Sequential edits to an antibody Fv against a DJ-1/PfpI family protein

Target, a DJ-1/PfpI family protein from Campylobacterales (possibly a single domain): MARVCVPLAKGFEEIEAVSLIDVMRRGGIDVVVAGVNEELVTGANGITLKADTDIKYVIADDLDMIVLPGGWDGTYALAENPTVQQLLKEMQAKEKIVGAICAAP

Starting Fv: VH: EVQLQQSGAELVRPGASVKLSCTASGFISDRDTAHWVKQRPEQGLEWIGRIFPKFGRIRYAPKFQDKATITADTSSNTAYLQLSSLTSEDTAVYYCTRWIYKADGISAYWGQGTTLTVSS VL: DIQMTQTTSSLSASLGDRVTISCRASQDINGHLNWYQQKPDGTVKLLIYYADELHSGVPSRFSGSGSGTDYSLTISNLEQEDIATYFCQQYYESPYTFGGGTKVEIK

Predicted starting complex, target first:
């Protein structure tokens, strides 16, 4: 059974994030929704999700995959965050899957 | 507050198998893990492995991969450690510990330990 | 495997002393380090997680610090109940190895 981290930052695209999380969970995948210094993360269209944990506490060794949801502001915030950057480096070093859902670039 | 109750002390013969248990009470989230740790007298702690009980994902330390079998029963909040082909090297205190991941931190709770003695 | 080294296996200190216990990892573990207290009766408790986060209910005289490969646990004002063995553990990469422990005694 796979374990996947979906990090969320303020400004994420709700449709993309929720669809990603819901579809994977319906498939029996262990999806961990991680906030960035926020337990309650508000998306680009005003919908707020409660994160399961903070990105600081996500352990790369426990994951099979990390998937970045789309959204310009949300994706950019994740890409700039040093903790997210370090987690991505750890996933790559451990030869684990790094994915992204891009609604724009 | 989570409390872990481990099964009682075991005295067994070489070559036998044993199954130790660890039952959690209190709130356990779906994202907890159960770990088993070995401690021999006057020695340090050795990590045996862990299980994600809800999803059945298991990881063993290579040293224990052919010795230990970790399982869990989510309906009873119980994790198990089975040790096979016992030798005197398996005489130790065995701890379970459960790690609980939250939005604001990590909690870890430890059982009281189970003493296993392998003696002819 | 990542080796965790606590070079001091035991130390003696007086009540009220500031005590510092060191732990070194064989590679960068990015703060993925727990500190545990094991009392003489075998009871084990988490003190510090993620290198410097104080676990709920742990007295504030305990603190953790460090980064990369070098970490420490500090007891700012040693008390009688702090007589115990202290272990570090990394959880950056399995197997999640422990240091050898540092036994703290009262002079």
């Amino acid at each position: 059974m796979a374990r996947v981290c979906v990090p969320l930052a303020k400004g994420f695209e709700e449709i993309e994030a929720v669809s990603l999380i819901d579809v994977m969970r319906r498939g029996g995948i262990d999806v961990v929704v991680a906030g960035v210094n926020e337990e309650l993360v508000t998306g680009a269209n005003g919908i707020t999700l409660k994160a399961d944990t903070d990105i600081k506490y996500v352990i790369a060794d426990d994951l099979d995959m990390i998937v970045l949801p789309g959204g310009w502001d949300g994706t950019y915030a994740l890409a700039e965050n040093p903790t997210v950057q370090q987690l991505l480096k750890e996933m790559q070093a451990k030869e684990k899957i790094v994915g992204a859902i891009c609604a724009a670039p | 507050e989570v409390q872990l109750q481990q099964s009682g002390a075991e005295l067994v013969r070489p070559g036998a198998s044993v199954k130790l248990s660890c039952t959690a009470s209190g709130f356990i989230s779906d994202r907890d893990t159960a770990h088993w740790v070995k401690q021999r007298p006057e020695q340090g702690l050795e990590w045996i492995g862990r299980i994600f009980p809800k999803f059945g994902r298991i990881r063993y330390a290579p040293k224990f991969q052919d010795k230990a079998t970790i399982t869990a029963d989510t309906s009873s909040n119980t994790a198990y450690l089975q040790l096979s082909s016992l030798t005197s090297e398996d005489t130790a205190v065995y701890y379970c510990t459960r790690w609980i991941y939250k939005a604001d931190g990590i909690s870890a709770y430890w059982g009281q330990g189970t003493t296993l003695t392998v003696s002819s | 495997d990542i080796q965790m080294t606590q070079t001091t296996s035991s130390l003696s200190a007086s009540l009220g002393d500031r005590v510092t216990i060191s732990c070194r990892a064989s590679q960068d573990i990015n703060g993925h380090l727990n500190w545990y207290q094991q009392k003489p009766d075998g009871t084990v408790k988490l003190l510090i997680y993620y290198a410097d986060e104080l676990h709920s209910g742990v007295p504030s005289r305990f603190s953790g610090s460090g980064s990369g490969t070098d970490y420490s646990l500090t007891i700012s004002n040693l008390e009688q109940e702090d007589i115990a063995t202290y272990f570090c553990q990394q959880y950056y990469e399995s197997p999640y190895t422990f240091g050898g422990g540092t036994k703290v005694e009262i002079k």

All structures and binding effects described here are computed, not measured. Numbering is sequential along each chain; binder residues carry VH or VL, and unprefixed residues are the target's.

Round 1. VL N30T, compared with the starting template, is predicted to preserve affinity. In CDR-L1, asparagine rests against Q86 and hydrogen-bonds to E90. Threonine keeps only the hydrogen bond, suggesting that the Q86 contact is dispensable. The edit is not retained.

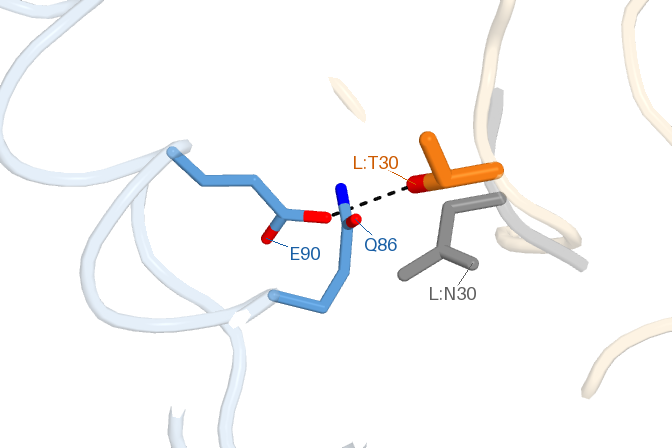
VL N30T near Q86 and E90, with the old side chain gray, the new one orange and target residues blue. Throughout, dashed lines are the polar contacts of just the one model drawn; the text counts only contacts that most of the models share.

Round 2. With VH F52R and VH K102R, binding is expected to increase relative to the template. In CDR-H2, phenylalanine lies against R3 and D62; arginine still meets R3, despite their like charges, and adds a salt bridge to D30. In CDR-H3, VH 102 keeps its backbone hydrogen bond to T53. Nearby, VL Y50 and VL E53 gain contacts with Y57, while some contacts elsewhere lapse. Better charge pairing plausibly helps, although neither edit is isolated. Both enter the template.

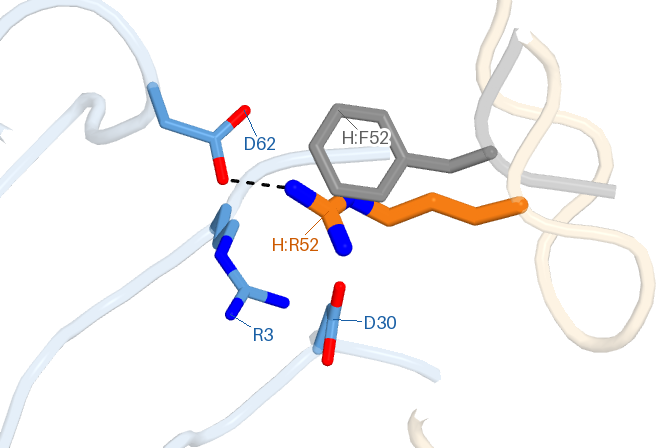
VH F52R near R3, D30 and D62.

Round 3. The variant with VH F55G and VL Y92F is predicted to perform far worse than the template. Glycine removes the CDR-H2 ring that covers D30, making a backbone hydrogen bond with M1 instead. In CDR-L3, phenylalanine stays against E90 and gains a backbone bond to K94, but lacks the hydroxyl that bonded to E90. Either loss could be responsible, and both edits are dropped.

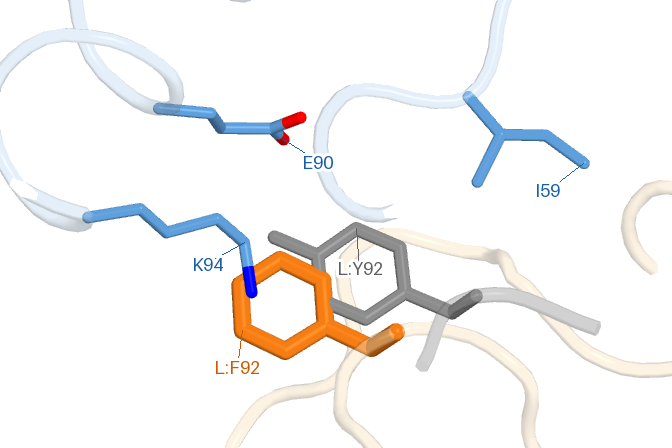
VL Y92F near I59, E90 and K94.

Round 4. For VH A103V with VH D104E, both in CDR-H3, predicted binding worsens. Valine adds A51 to alanine's contacts with E39 and T53, while either acid at VH 104 only grazes Y57. VL E53 loses its hold on Y57. The branched valine may fit less comfortably, but its effect cannot be separated from that of the glutamate. Neither is kept.

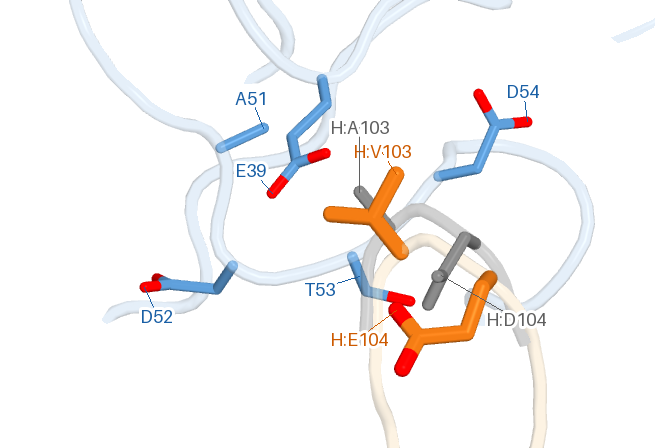
VH A103V and VH D104E near E39 and the A51–D54 stretch.

Round 5. Variant VL Y49F is modelled as a weaker binder than the template and is discarded. Either ring at this framework position contacts Y57, but neighbouring VL Y50 separates from Y57 in the variant, and VL Y92 loses its hydrogen bond to E90. The hydroxyl may help organize the surrounding residues.

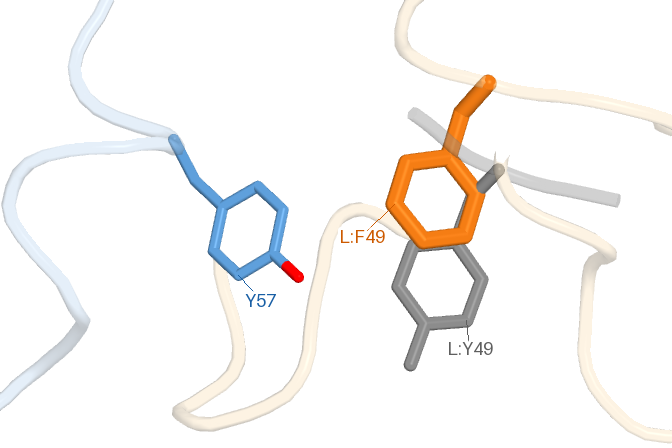
VL Y49F beside Y57.

Round 6. VH R102E with VH A103N, compared with the template, is predicted to reduce affinity. The backbone bond from VH 102 to T53 survives, whereas asparagine touches E39 without alanine's T53 contact. VL Y50 and VL E53 also release Y57. Negative charge near the acidic D52 and D54, or extra bulk at VH 103, could explain the decline. The template stands.

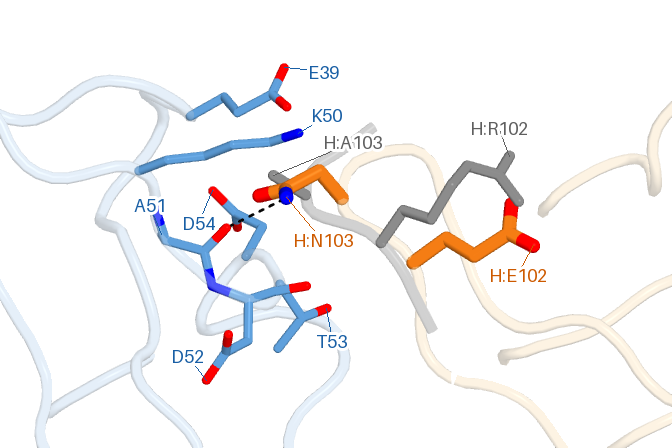
VH R102E and VH A103N near E39 and the K50–D54 stretch.

Round 7. With VH A103S, binding is expected to decrease relative to the template. Serine gains a hydrogen bond to E39 and a backbone bond with D52, yet gives up the T53 contact, and VL contacts with Y57 thin out. New hydrogen bonds need not repay the cost of removing water from polar groups. Alanine stays, perhaps suiting this site because it is both small and nonpolar.

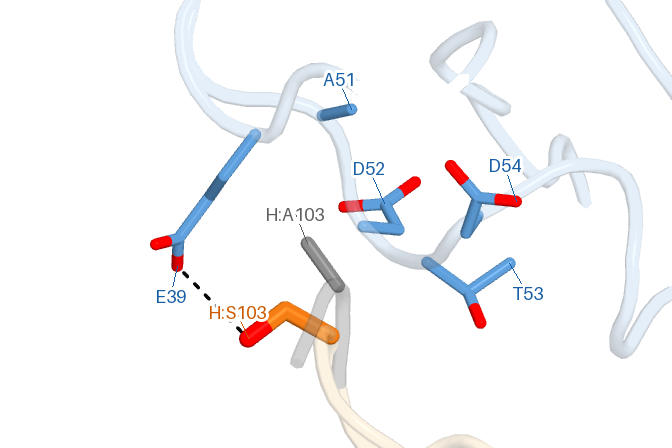
VH A103S near E39, D52 and T53.

Round 8. Against the target, the VH Y101K variant is predicted to perform better than the template. This CDR-H3 tyrosine only skims D52, T53 and Y57. Lysine lies along Y57, hydrogen-bonds to its backbone and takes over the backbone bond to T53 from VH R102. A flexible chain ending in an amine apparently reaches a site that the rigid ring cannot. Although VH R52 loses its salt bridge to D30, the edit is carried forward.

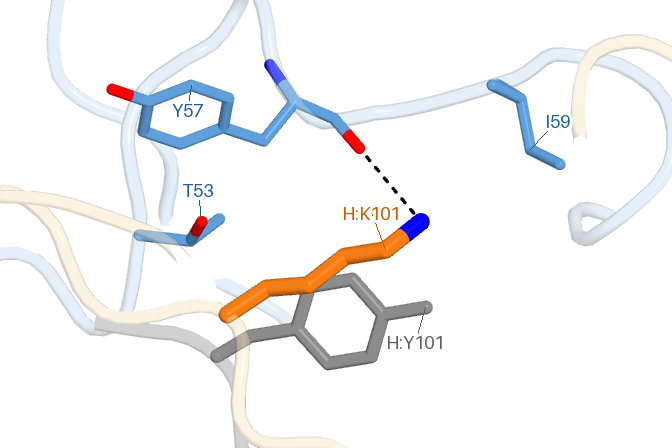
VH Y101K near T53, Y57 and I59.

Round 9. For VH D104F, computed binding worsens. Aspartate makes little contact with the target, whereas phenylalanine settles against E39, and the T53 backbone bond reverts from VH K101 to VH R102. Placing a hydrophobic ring beside a carboxylate, or shifting the loop, may outweigh the added contact. The edit is not adopted.

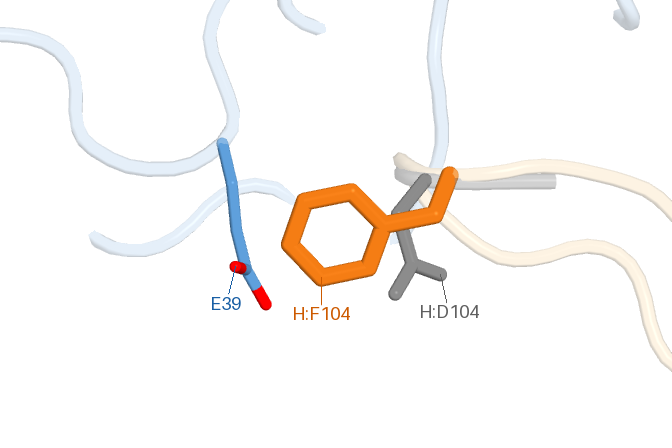
VH D104F beside E39.

Round 10. The variant with VH R50Q and VH D104G is modelled as roughly equivalent to the template, which is unchanged. Glutamine forfeits a CDR-H2 salt bridge to D62, and glycine remains as peripheral as aspartate. VH R59 picks up D62 while VH R52 switches from D62 to D30, suggesting that neighbouring arginines can cover for one another.

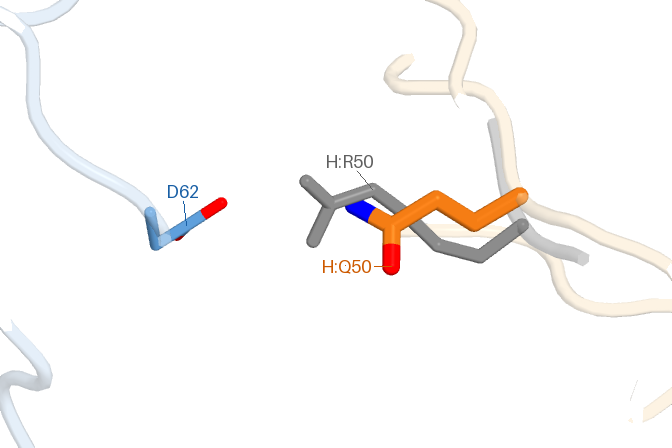
VH R50Q beside D62.

Round 11. VL Y96W, compared with the template, is predicted to reduce affinity. The CDR-L3 tyrosine sits against I59, but tryptophan finds no stable target contact, and VL Y50 leaves Y57. The larger ring probably fits poorly beside I59, and new D61 contacts from VL E93 and VL S94 do not compensate. Tyrosine is kept.

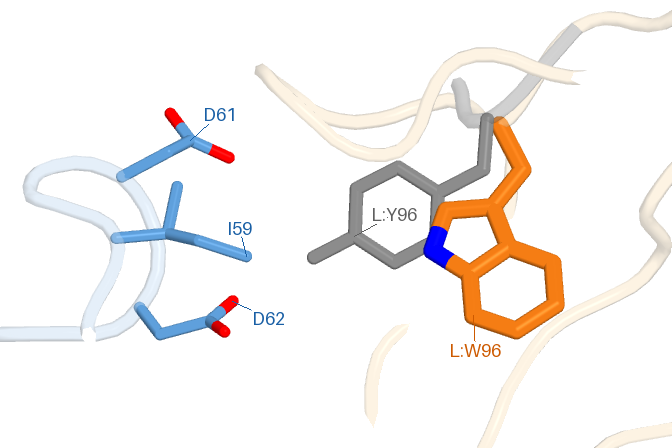
VL Y96W near I59, D61 and D62.

Round 12. With VL Y49W, binding is expected to fall sharply relative to the template. Tryptophan contacts Y57 as tyrosine does, but VH K101 and VL Y50 no longer nestle against that residue, and VH K101 loses its bond to T53. The bulky indole may disrupt the cluster around Y57. The edit is rejected.

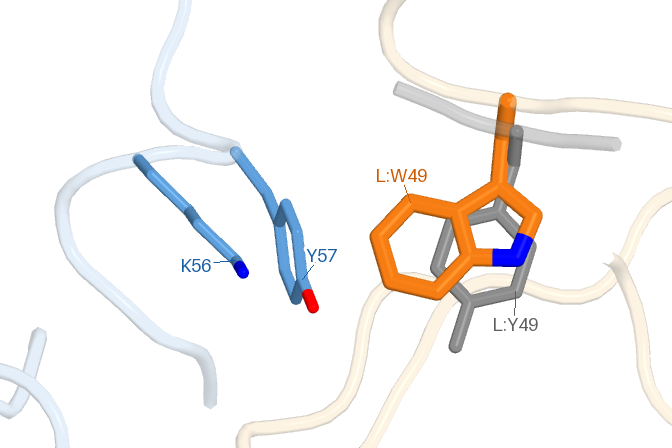
VL Y49W near K56 and Y57.

Round 13. The variant with VH G105Y and VL Y96M is predicted to perform worse than the template. Tyrosine at VH 105 in CDR-H3 only brushes Y57, as glycine does, while methionine loses the I59 contact. VH K101 also loosens from T53 and Y57. The I59 loss echoes round 11, although replacing a loop glycine may carry its own cost. Neither edit is retained.

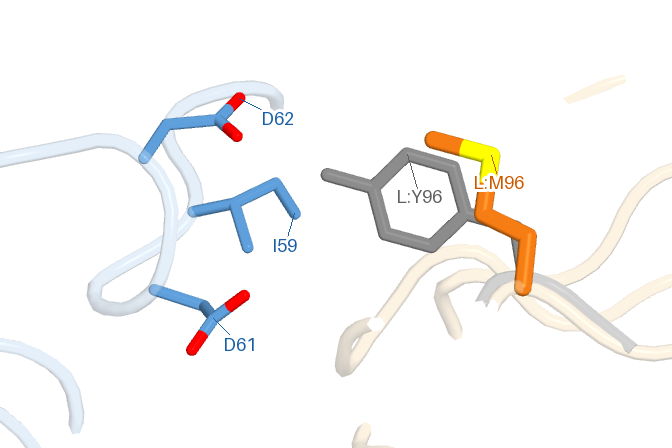
VL Y96M near I59, D61 and D62.

Round 14. For VH I106F, in CDR-H3, predicted binding worsens. Both side chains lean on Y57 and no other contact changes, so the contacts do not explain the result. Isoleucine remains.

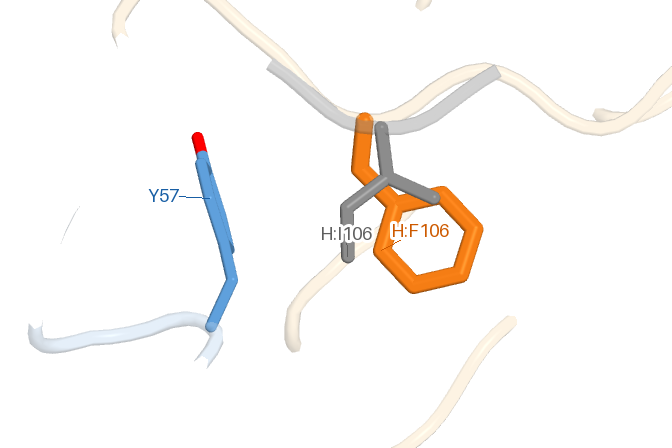
VH I106F beside Y57.

Round 15. The variant with VH F55Q and VL Y92W is modelled as a much weaker binder and is set aside. Glutamine keeps phenylalanine's contacts with M1 and D30 but is far more polar. Tryptophan adds contacts with K94 while losing the hydrogen bond to E90, and VH K101 abandons T53 and Y57 for D62. As in round 3, the VH 55 ring and VL 92 hydroxyl disappear together, leaving their separate contributions unresolved.

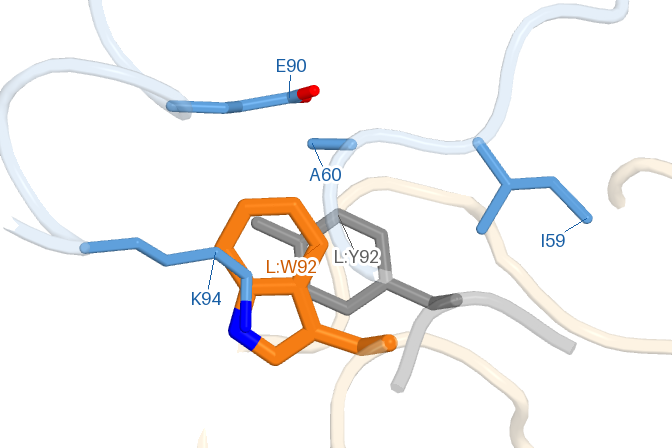
VL Y92W near I59, A60, E90 and K94.

Round 16. VH K101H, compared with the template, is predicted to reduce affinity. Histidine loses lysine's hydrogen bonds to T53 and Y57 and, like the original tyrosine, hardly reaches the target. This supports the inference that the site suits a long, flexible donor better than a ring. Lysine stays.

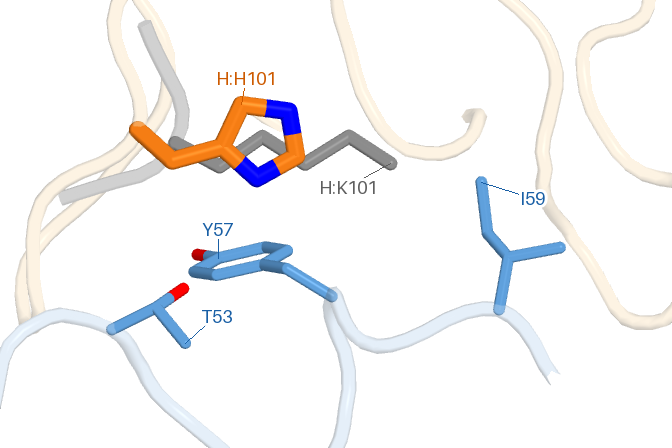
VH K101H near T53, Y57 and I59.

The best design is the template from round 8, carrying VH F52R, VH Y101K and VH K102R. It is predicted to bind far better than the starting Fv, with a confidently modelled interface.

Final Fv: VH: EVQLQQSGAELVRPGASVKLSCTASGFISDRDTAHWVKQRPEQGLEWIGRIRPKFGRIRYAPKFQDKATITADTSSNTAYLQLSSLTSEDTAVYYCTRWIKRADGISAYWGQGTTLTVSS VL: DIQMTQTTSSLSASLGDRVTISCRASQDINGHLNWYQQKPDGTVKLLIYYADELHSGVPSRFSGSGSGTDYSLTISNLEQEDIATYFCQQYYESPYTFGGGTKVEIK

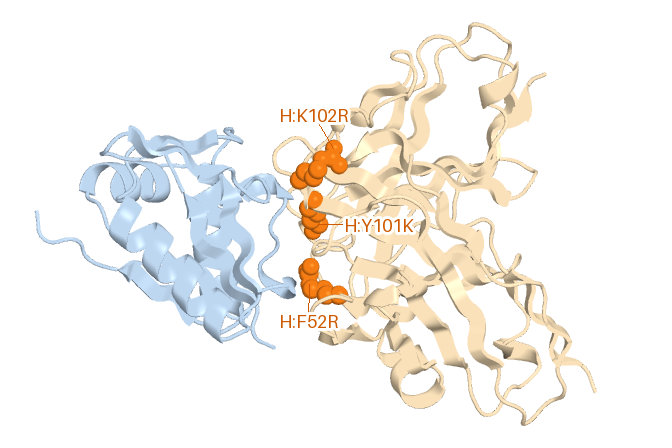
The final complex, with the target pale blue, the binder pale orange and side chains that differ from the start as orange spheres.

The predictions favor a basic CDR-H2 facing the target's acidic D61, D62 and D64, with arginines at VH 52, 57 and 59; the one at VH 50 appears replaceable. They also favor a closely fitted group around Y57: lysine at VH 101, isoleucine at VH 106 and tyrosine at VL 49, supported by VL Y50 and by VL E53, which pairs with K56. Elsewhere, they prefer a small alanine at VH 103 against E39 and T53, and tyrosine at VL 96 against I59. VH F55 over M1 and D30 and VL Y92 at E90 are best kept, although they are only tested jointly.

The predictions disfavor rings at VH 101, added aromatic bulk at VH 104, VH 106, VL 49 or VL 96, and removal of the VL Y49 hydroxyl. An extra local contact often accompanies weaker predicted binding when existing contacts around T53 and Y57 are lost.